The target is a copper-binding protein from Chondromyces.

Target sequence: MRAVFLVLFVSILCGGCERGPSAENSQKTPPAISSSAPRRTVRGVVKALPASRASVAIAHEEIPDYMKAMTMDFEVARPALLEGIKVGDTVSFTFVEAPGYRLVIEALEAAPATP

Starting minibinder, 72 residues: SNQAVVDQFRDLLDAAGVSRRLKRRLLRYIRRFLRRWAPDGAISERHYMILLNNVRSVVNNGVDVDAYGVAD

A model of the two together, with the target as the first chain:
Amino acid sequence: MRAVFLVLFVSILCGGCERGPSAENSQKTPPAISSSAPRRTVRGVVKALPASRASVAIAHEEIPDYMKAMTMDFEVARPALLEGIKVGDTVSFTFVEAPGYRLVIEALEAAPATP
Amino acid sequence: SNQAVVDQFRDLLDAAGVSRRLKRRLLRYIRRFLRRWAPDGAISERHYMILLNNVRSVVNNGVDVDAYGVAD
């Protein structure tokens, strides 16, 4: 029941047929993030720490030429990145945009609160 | 349209079986998000996925929707 977010779109759009690409090559692990994909380092304040530690909600500062300041959930490459981090902490973190508009944190550390 | 997005999320929340109170709070947040980030009624794919992930975090991980703020 928890995984019901799957039911996305049968009722919305028949013209937006995804060319059954899923059948293409599903023998493998999920697509890896390209080592050449751009990485961005930004600061933000931790707003929530889900119990799973697979993600974290951060109010990030504006990222020039990419995204205005907002609070959003970031996927975390490894739960260990969140060790010692608490809600309210200012952090500096590095993320990459993975396929499907996923923003994945690859490095994160507590930073001093800005003046 | 933004209403179509709201209706999609309502259906998702109904299918997830969230409480009526949580559904109302989430739909309020969703409408605010759309006003802020899709004021022309045409949400980008990036913003749609951000919204979806934020809602999933609330539903699946018990994150307080108020963590995502009112304006930001």
């Amino acid at each position: 029941m928890r995984a019901v977010f799957l039911v996305l779109f049968v009722s919305i759009l028949c013209g937006g047929c995804e060319r059954g690409p899923s059948a293409e090559n599903s023998q493998k692990t999920p697509p890896a993030i390209s080592s050449s994909a751009p990485r961005r380092t930004v600061r933000g304040v931790v707003k929530a720490l889900p119990a799973s530690r697979a993600s974290v909600a951060i109010a990030h500062e504006e990222i020039p030429d990419y995204m205005k300041a907002m609070t959003m959930d970031f996927e975390v490459a490894r739960p260990a990145l969140l060790e010692g981090i608490k809600v309210g902490d200012t952090v500096s973190f590095t993320f990459v945009e993975a396929p499907g508009y996923r923003l994945v944190i690859e490095a994160l550390e507590a930073a001093p609160a800005t003046p | 349209s933004n209403q179509a997005v709201v209706d999609q999320f309502r259906d998702l929340l109904d299918a997830a079986g969230v409480s009526r109170r949580l559904k109302r709070r989430l739909l309020r947040y969703i409408r605010r998000f759309l006003r802020r980030w899709a004021p022309d009624g045409a949400i980008s794919e990036r913003h749609y996925m951000i919204l979806l992930n934020n809602v999933r975090s609330v539903v699946n991980n018990g994150v307080d929707v108020d963590a995502y703020g009112v304006a930001d």

All structures and binding outcomes here come from computed models of the complex, not from measurements.

The first step was A15V, and neither the variant nor the starting design was predicted to be the better binder. Position 15, in the binder's first helix, had no lasting contact with the target as either alanine or valine. The pose shifted and binder Leu12 came to rest against target Phe9, but this brought no clear benefit, so the starting design remained the current lead.

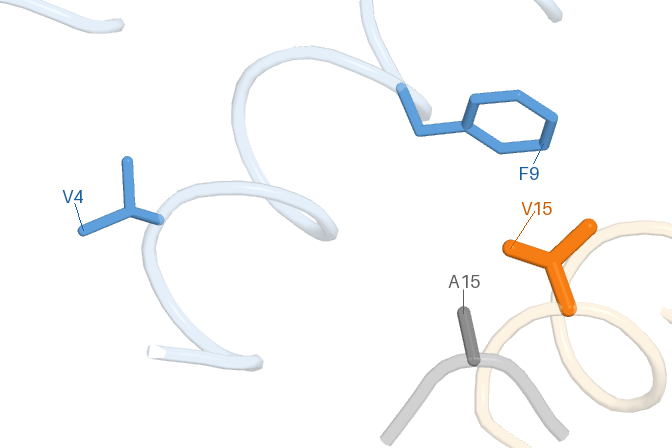
A15V with target Val4 and Phe9, showing the old side chain in gray, the new one in orange and target residues in blue. The close-ups each come from a single predicted structure, whose polar contacts are dashed; the text goes by what most predictions agree on, which may be fewer bonds.

With R56I, predicted binding came out far weaker than for the current lead. Neither side chain at this third-helix position touched the target consistently. The binder nevertheless moved: its Glu45 lost a hydrogen bond and packing with target Tyr101, and its Ile50 left target Met70, which binder Tyr29 now reached. The effect was probably indirect, and the mutation was dropped.

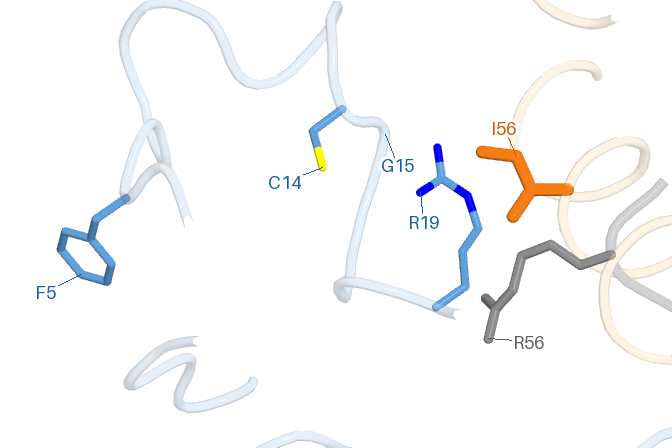
R56I, shown with target Phe5, Cys14, Gly15 and Arg19.

Relative to the current lead, L13I made the modelled interaction stronger. This first-helix residue had no stable target contact before or after, so its contacts do not explain the gain. Isoleucine branches closer to the backbone than leucine and may have altered how the helices settled, which would fit the shift in pose. L13I was carried forward.

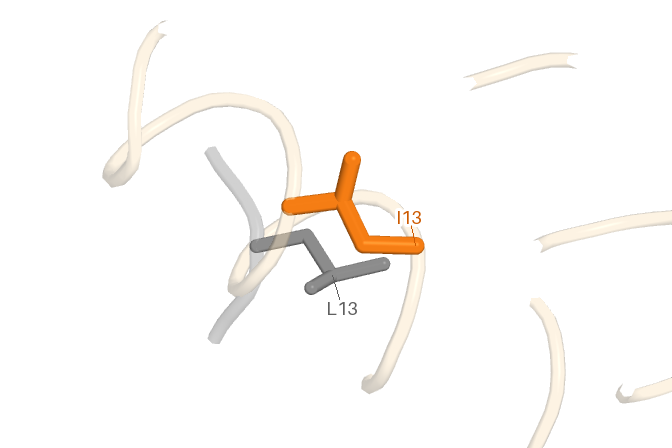
L13I, with no target residue near enough to be drawn.

Next came G69P, which neither raised nor lowered the predicted affinity. Glycine in the binder's fourth helix had no regular partner, whereas proline leaned against target Thr71. That added contact was apparently worth little, or was offset by proline's restriction of the backbone. The current lead kept Gly69.

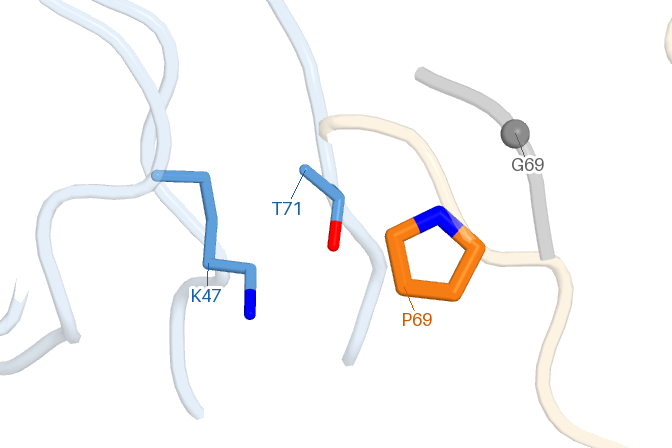
G69P alongside target Lys47 and Thr71.

Between the current lead and the N60D variant, the predictions favored neither. The mutation put a negative charge on the third helix with almost no change in size. Although the pose shifted, neither asparagine nor aspartate engaged the target steadily, and Asn60 stayed.

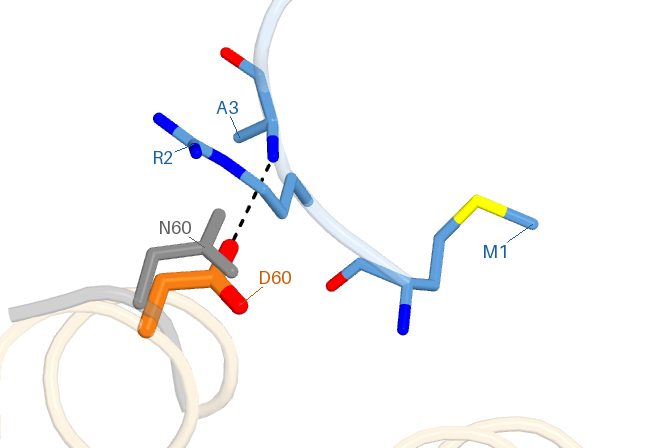
N60D, drawn with target Met1, Arg2 and Ala3.

With I50V, computed binding came out stronger than for the current lead. Ile50, in the third helix, had lain against target Met67, Met70 and Met72, and the shorter valine kept Met70 and Met72. As the pose shifted, binder His47 took up target Met67 and binder Met49 reached target Glu97.

There were apparent costs too: binder Phe33 left target Met70, binder Ser57 lost its hydrogen bond to target Asp73, and binder Arg46 left target Tyr101 and approached the like charge of target Arg40. On balance, a smaller hydrophobic side chain may have let the helix sit better on the methionines. I50V joined L13I in the current lead.

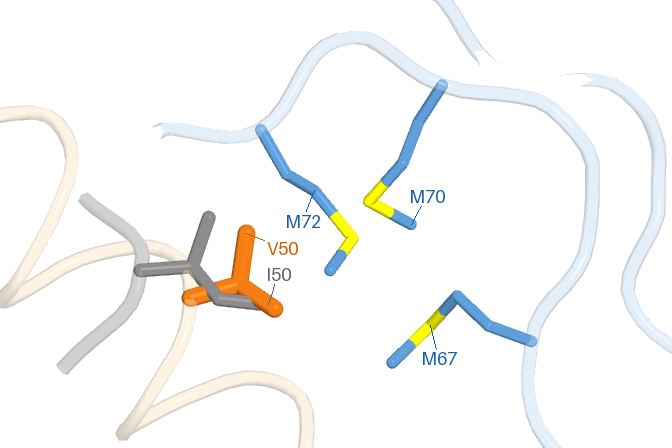
I50V with target Met67, Met70 and Met72.

Y68N made the predicted interaction far weaker than the current lead's. Tyr68, in the fourth helix, had spread across the target strand residues Ala57, Thr71, Met72 and Asp73, and asparagine held on to none of them. The binder also slid, breaking the contacts of its His47 and Met49 with target Met67 and Glu97, respectively. The broad aromatic ring probably served as an anchor that a small amide could not replace, and Tyr68 was retained.

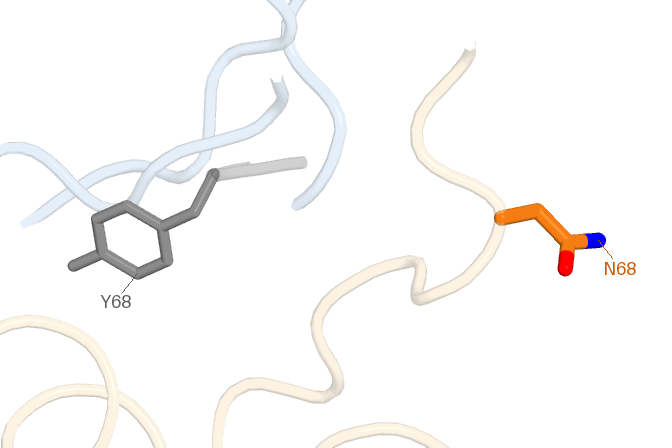
Y68N, with the old binder laid onto the new pose and no target residue close enough to draw.

The next step, H47F, sharply lowered the expected affinity. His47, in the third helix, had rested on target Met67, and phenylalanine reached both Met67 and Met70. A hydrophobic ring usually suits methionines, but here binder Met49 lost target Glu97 and Leu103. The extra local contact may have come at the expense of more useful packing nearby, and the mutation was not kept.

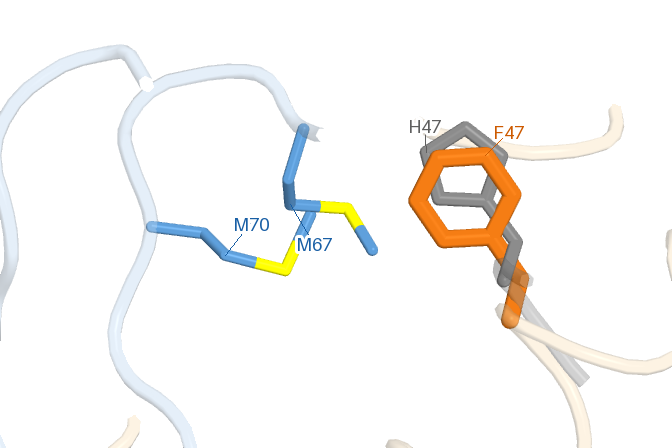
H47F beside target Met67 and Met70.

Of the current lead and the E45Y variant, the better predicted binder was the current lead. Glu45, in the third helix, had touched only target Tyr101. Tyrosine contacted target Met67, Met72, Glu97, Tyr101, Arg102 and Leu103, and hydrogen-bonded to Glu97. Those contacts belonged to a different pose, however, so they were not simply additions to the existing interface. The new arrangement was presumably poorer as a whole.

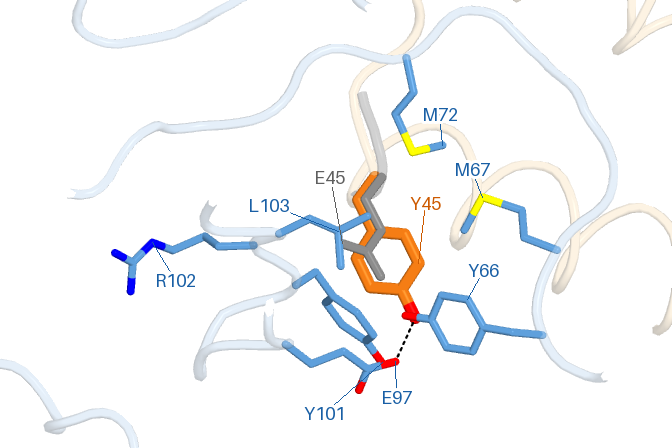
E45Y, with the old binder laid onto the new pose, among target Tyr66, Met67, Met72, Glu97, Tyr101, Arg102 and Leu103.

With H47V, modelled binding came out much weaker than for the current lead. Valine still touched target Met67, but as with phenylalanine, binder Arg46 moved onto that methionine and binder Met49 lost target Glu97 and Leu103. Since a larger and a smaller hydrophobic residue fared alike, histidine's particular shape or polarity may have mattered more than bulk. His47 stayed.

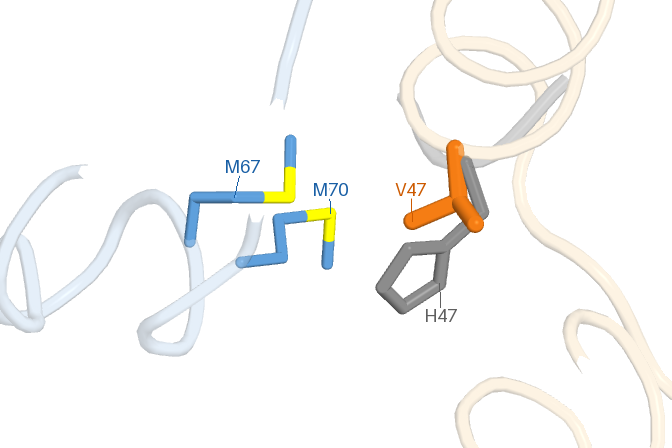
H47V, shown with target Met67 and Met70.

Relative to the current lead, S57N greatly weakened the computed interaction. Ser57, in the third helix, had sat against target Asp73, and asparagine kept that contact while adding a hydrogen bond. But the pose shifted, taking binder Met49 off target Glu97 and Leu103 and binder Leu52 off target Tyr101. Accommodating the longer side chain probably cost more than the bond returned, so serine was kept.

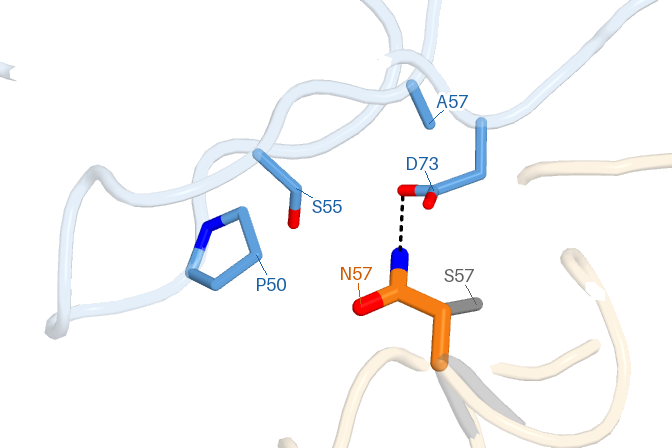
S57N, with the old binder superimposed on the new pose, and target Pro50, Ser55, Ala57 and Asp73.

Then came N61D, which lowered the predicted affinity by a wide margin. Asn61, in the third helix, had contacted target Pro50 and hydrogen-bonded to target Ser55, while aspartate kept only Pro50. An amide can donate a hydrogen bond and a carboxylate cannot, which may explain the loss. The pose also moved, again separating binder Met49 from target Glu97 and Leu103, and the mutation was discarded.

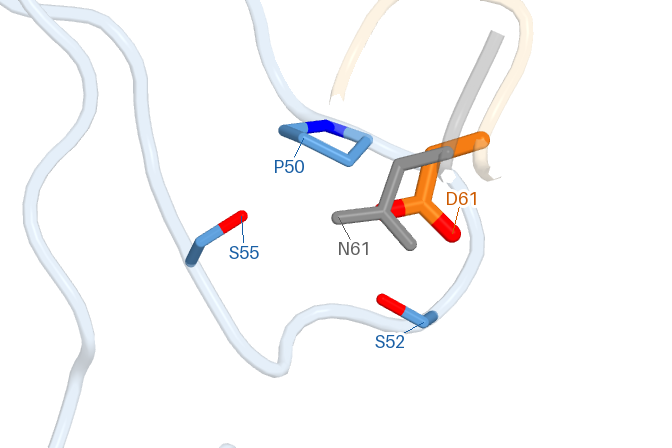
N61D with target Pro50, Ser52 and Ser55.

Between the E45S variant and the current lead, the predictions favored the current lead. Serine gave up glutamate's contact with target Tyr101 and, in a different pose, touched target Met72 and Leu103. It also hydrogen-bonded to the Leu103 backbone and formed a backbone-to-backbone bond with target Asp73. As with E45Y, removing the acid went with a rearranged complex, suggesting that the charge helped favor the existing pose.

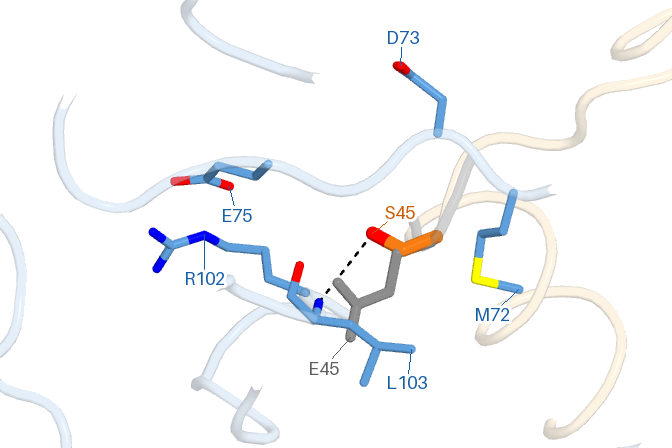
E45S, with the old binder laid onto the new pose, and target Met72, Asp73, Glu75, Arg102 and Leu103.

With R46Y, predicted binding fell far below that of the current lead. Arg46, in the third helix, had formed a salt bridge with target Glu97, hydrogen-bonded to the backbone of target Asp65 and lain against target Tyr66, despite being near target Arg40. Tyrosine hydrogen-bonded to Glu97 and touched both it and target Tyr101, but could not supply the charge pairing. Binder His47 and Met49 also lost contacts. Arginine's interactions apparently outweighed any repulsion, and it was retained.

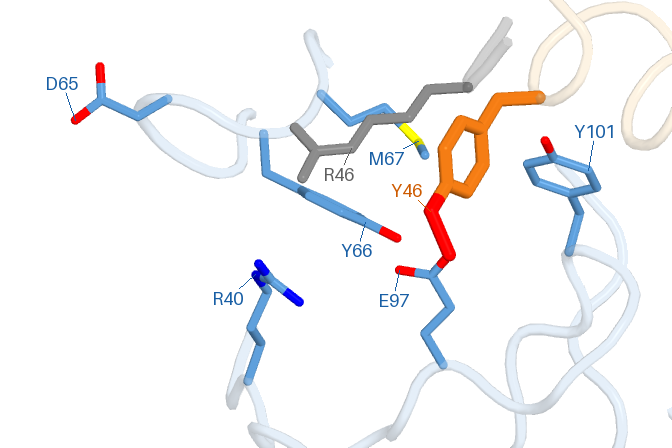
R46Y among target Arg40, Asp65, Tyr66, Met67, Glu97 and Tyr101.

N54Y made the modelled interaction much weaker than the current lead's. From the third helix, Asn54 had hydrogen-bonded to the backbone of target Thr71 and Asp73, a job well suited to a compact amide beside a strand. Tyrosine, probably too bulky for the spot, found no stable contact. In the shifted pose, binder His47 left target Met67 and binder Asn61 left target Pro50. Asn54 stayed.

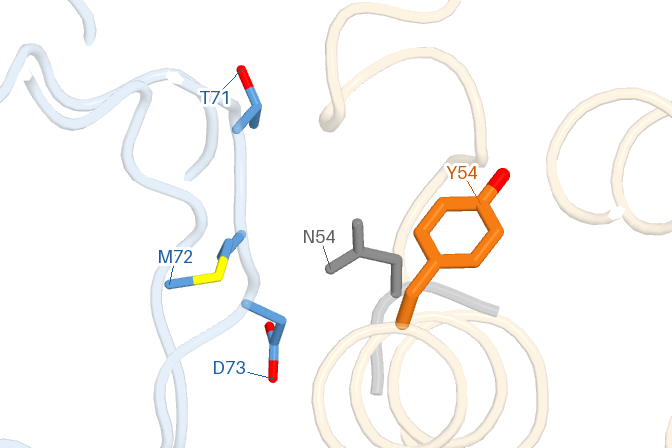
N54Y alongside target Thr71, Met72 and Asp73.

The next mutation, R46F, lowered the expected affinity relative to the current lead. Phenylalanine found hydrophobic partners in target Met67, Tyr101 and Leu103, but gave up arginine's salt bridge, backbone hydrogen bond and contact with target Tyr66. Binder His47 and Met49 lost packing just as with tyrosine. Both results suggested that this position was better served by a long, positively charged side chain, and Arg46 remained.

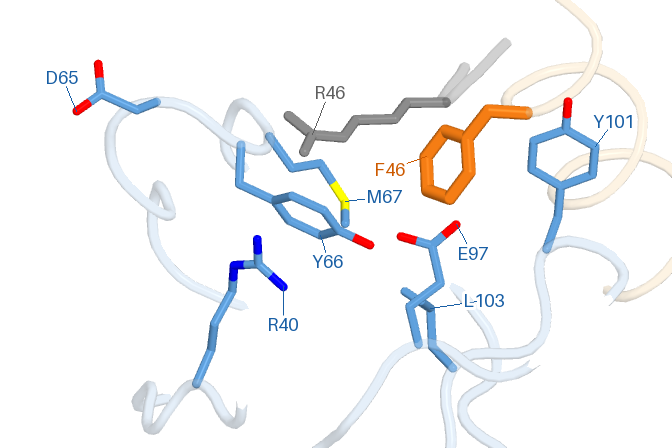
R46F with target Arg40, Asp65, Tyr66, Met67, Glu97, Tyr101 and Leu103.

Of the current lead and the E45D variant, neither was predicted to bind better. The shorter aspartate lost the contact with target Tyr101 and gained no dependable replacement, so that packing seemed dispensable. Set beside the tyrosine and serine results, this suggested that negative charge mattered more here than direct contact. The current lead kept Glu45.

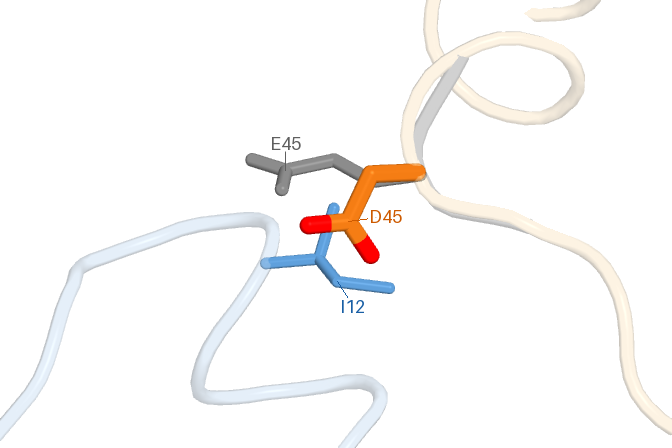
E45D, with the old binder superimposed on the new pose, and target Ile12.

With V63A, computed binding came out far weaker than for the current lead. Val63, in a binder loop, had nestled against target Ala48 and Pro50, and alanine maintained neither contact. Binder Tyr68 also lost target Met72, although it and binder Ser57 gained hydrogen bonds to target Asp73. The new polar contacts apparently did not make up for the hydrophobic ones, and valine was kept.

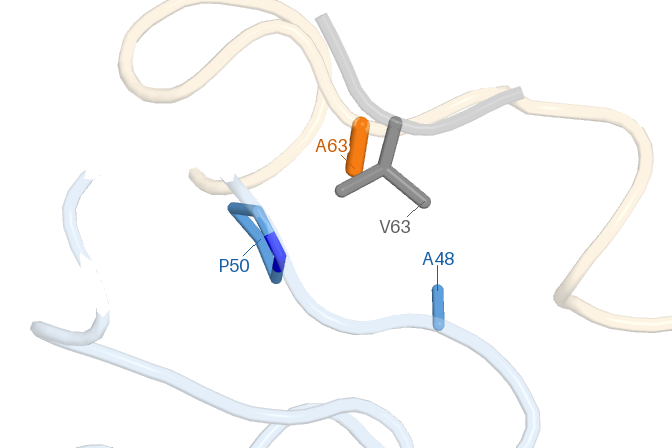
V63A beside target Ala48 and Pro50.

Relative to the current lead, W37E weakened the predicted interaction. Trp37, in the second helix, had lain across target Lys68 and Met70. Glutamate formed a salt bridge with Lys68 but lost that packing, and binder Arg36 ended up near the same positively charged lysine. Covering the nonpolar parts of these target side chains was probably worth more than the ion pair, and the mutation was dropped.

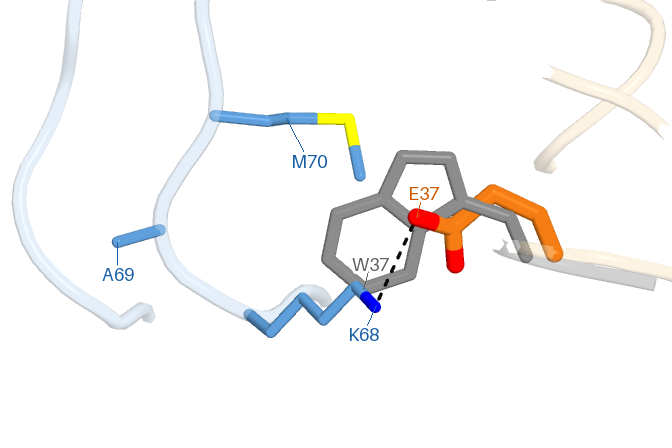
W37E with target Lys68, Ala69 and Met70.

The best design overall was L13I/I50V, which was predicted to bind far better than the starting design and had a confidently modelled interface.

Final sequence: SNQAVVDQFRDLIDAAGVSRRLKRRLLRYIRRFLRRWAPDGAISERHYMVLLNNVRSVVNNGVDVDAYGVAD

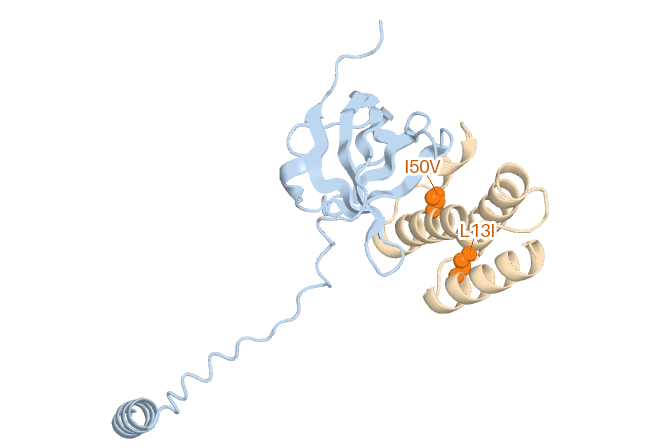
The whole final complex, with the target in pale blue, the binder in pale orange and the L13I/I50V side chains as orange spheres.

Against this target, the predictions favored a binder whose third helix lay across Met67, Met70 and Met72 and reached Glu97, Tyr101 and Leu103. On that binder helix, they preferred a compact hydrophobic valine at 50, histidine at 47 and a small serine at 57. The favored polar residues were Arg46 for target Glu97, Asn54 for the target's strand backbone, a neutral Asn61 for target Ser55, and either acid at 45. Binder Met49 was never mutated, but its packing against target Glu97 and Leu103 disappeared in many of the poorer variants, so it was probably important too.

Around that helix, the models favored large aromatics at binder positions 37 and 68, valine at 63 against target Ala48 and Pro50, and isoleucine at 13, away from the target. They argued against shrinking Trp37, Val63 or Tyr68, enlarging residues 54 or 57, making 47 hydrophobic or 46 aromatic, and putting an acid at 61. Replacing binder Arg56 with isoleucine was also costly, despite its lack of a steady contact. An extra hydrogen bond or salt bridge generally did not improve predicted binding when it came at the price of the existing packing.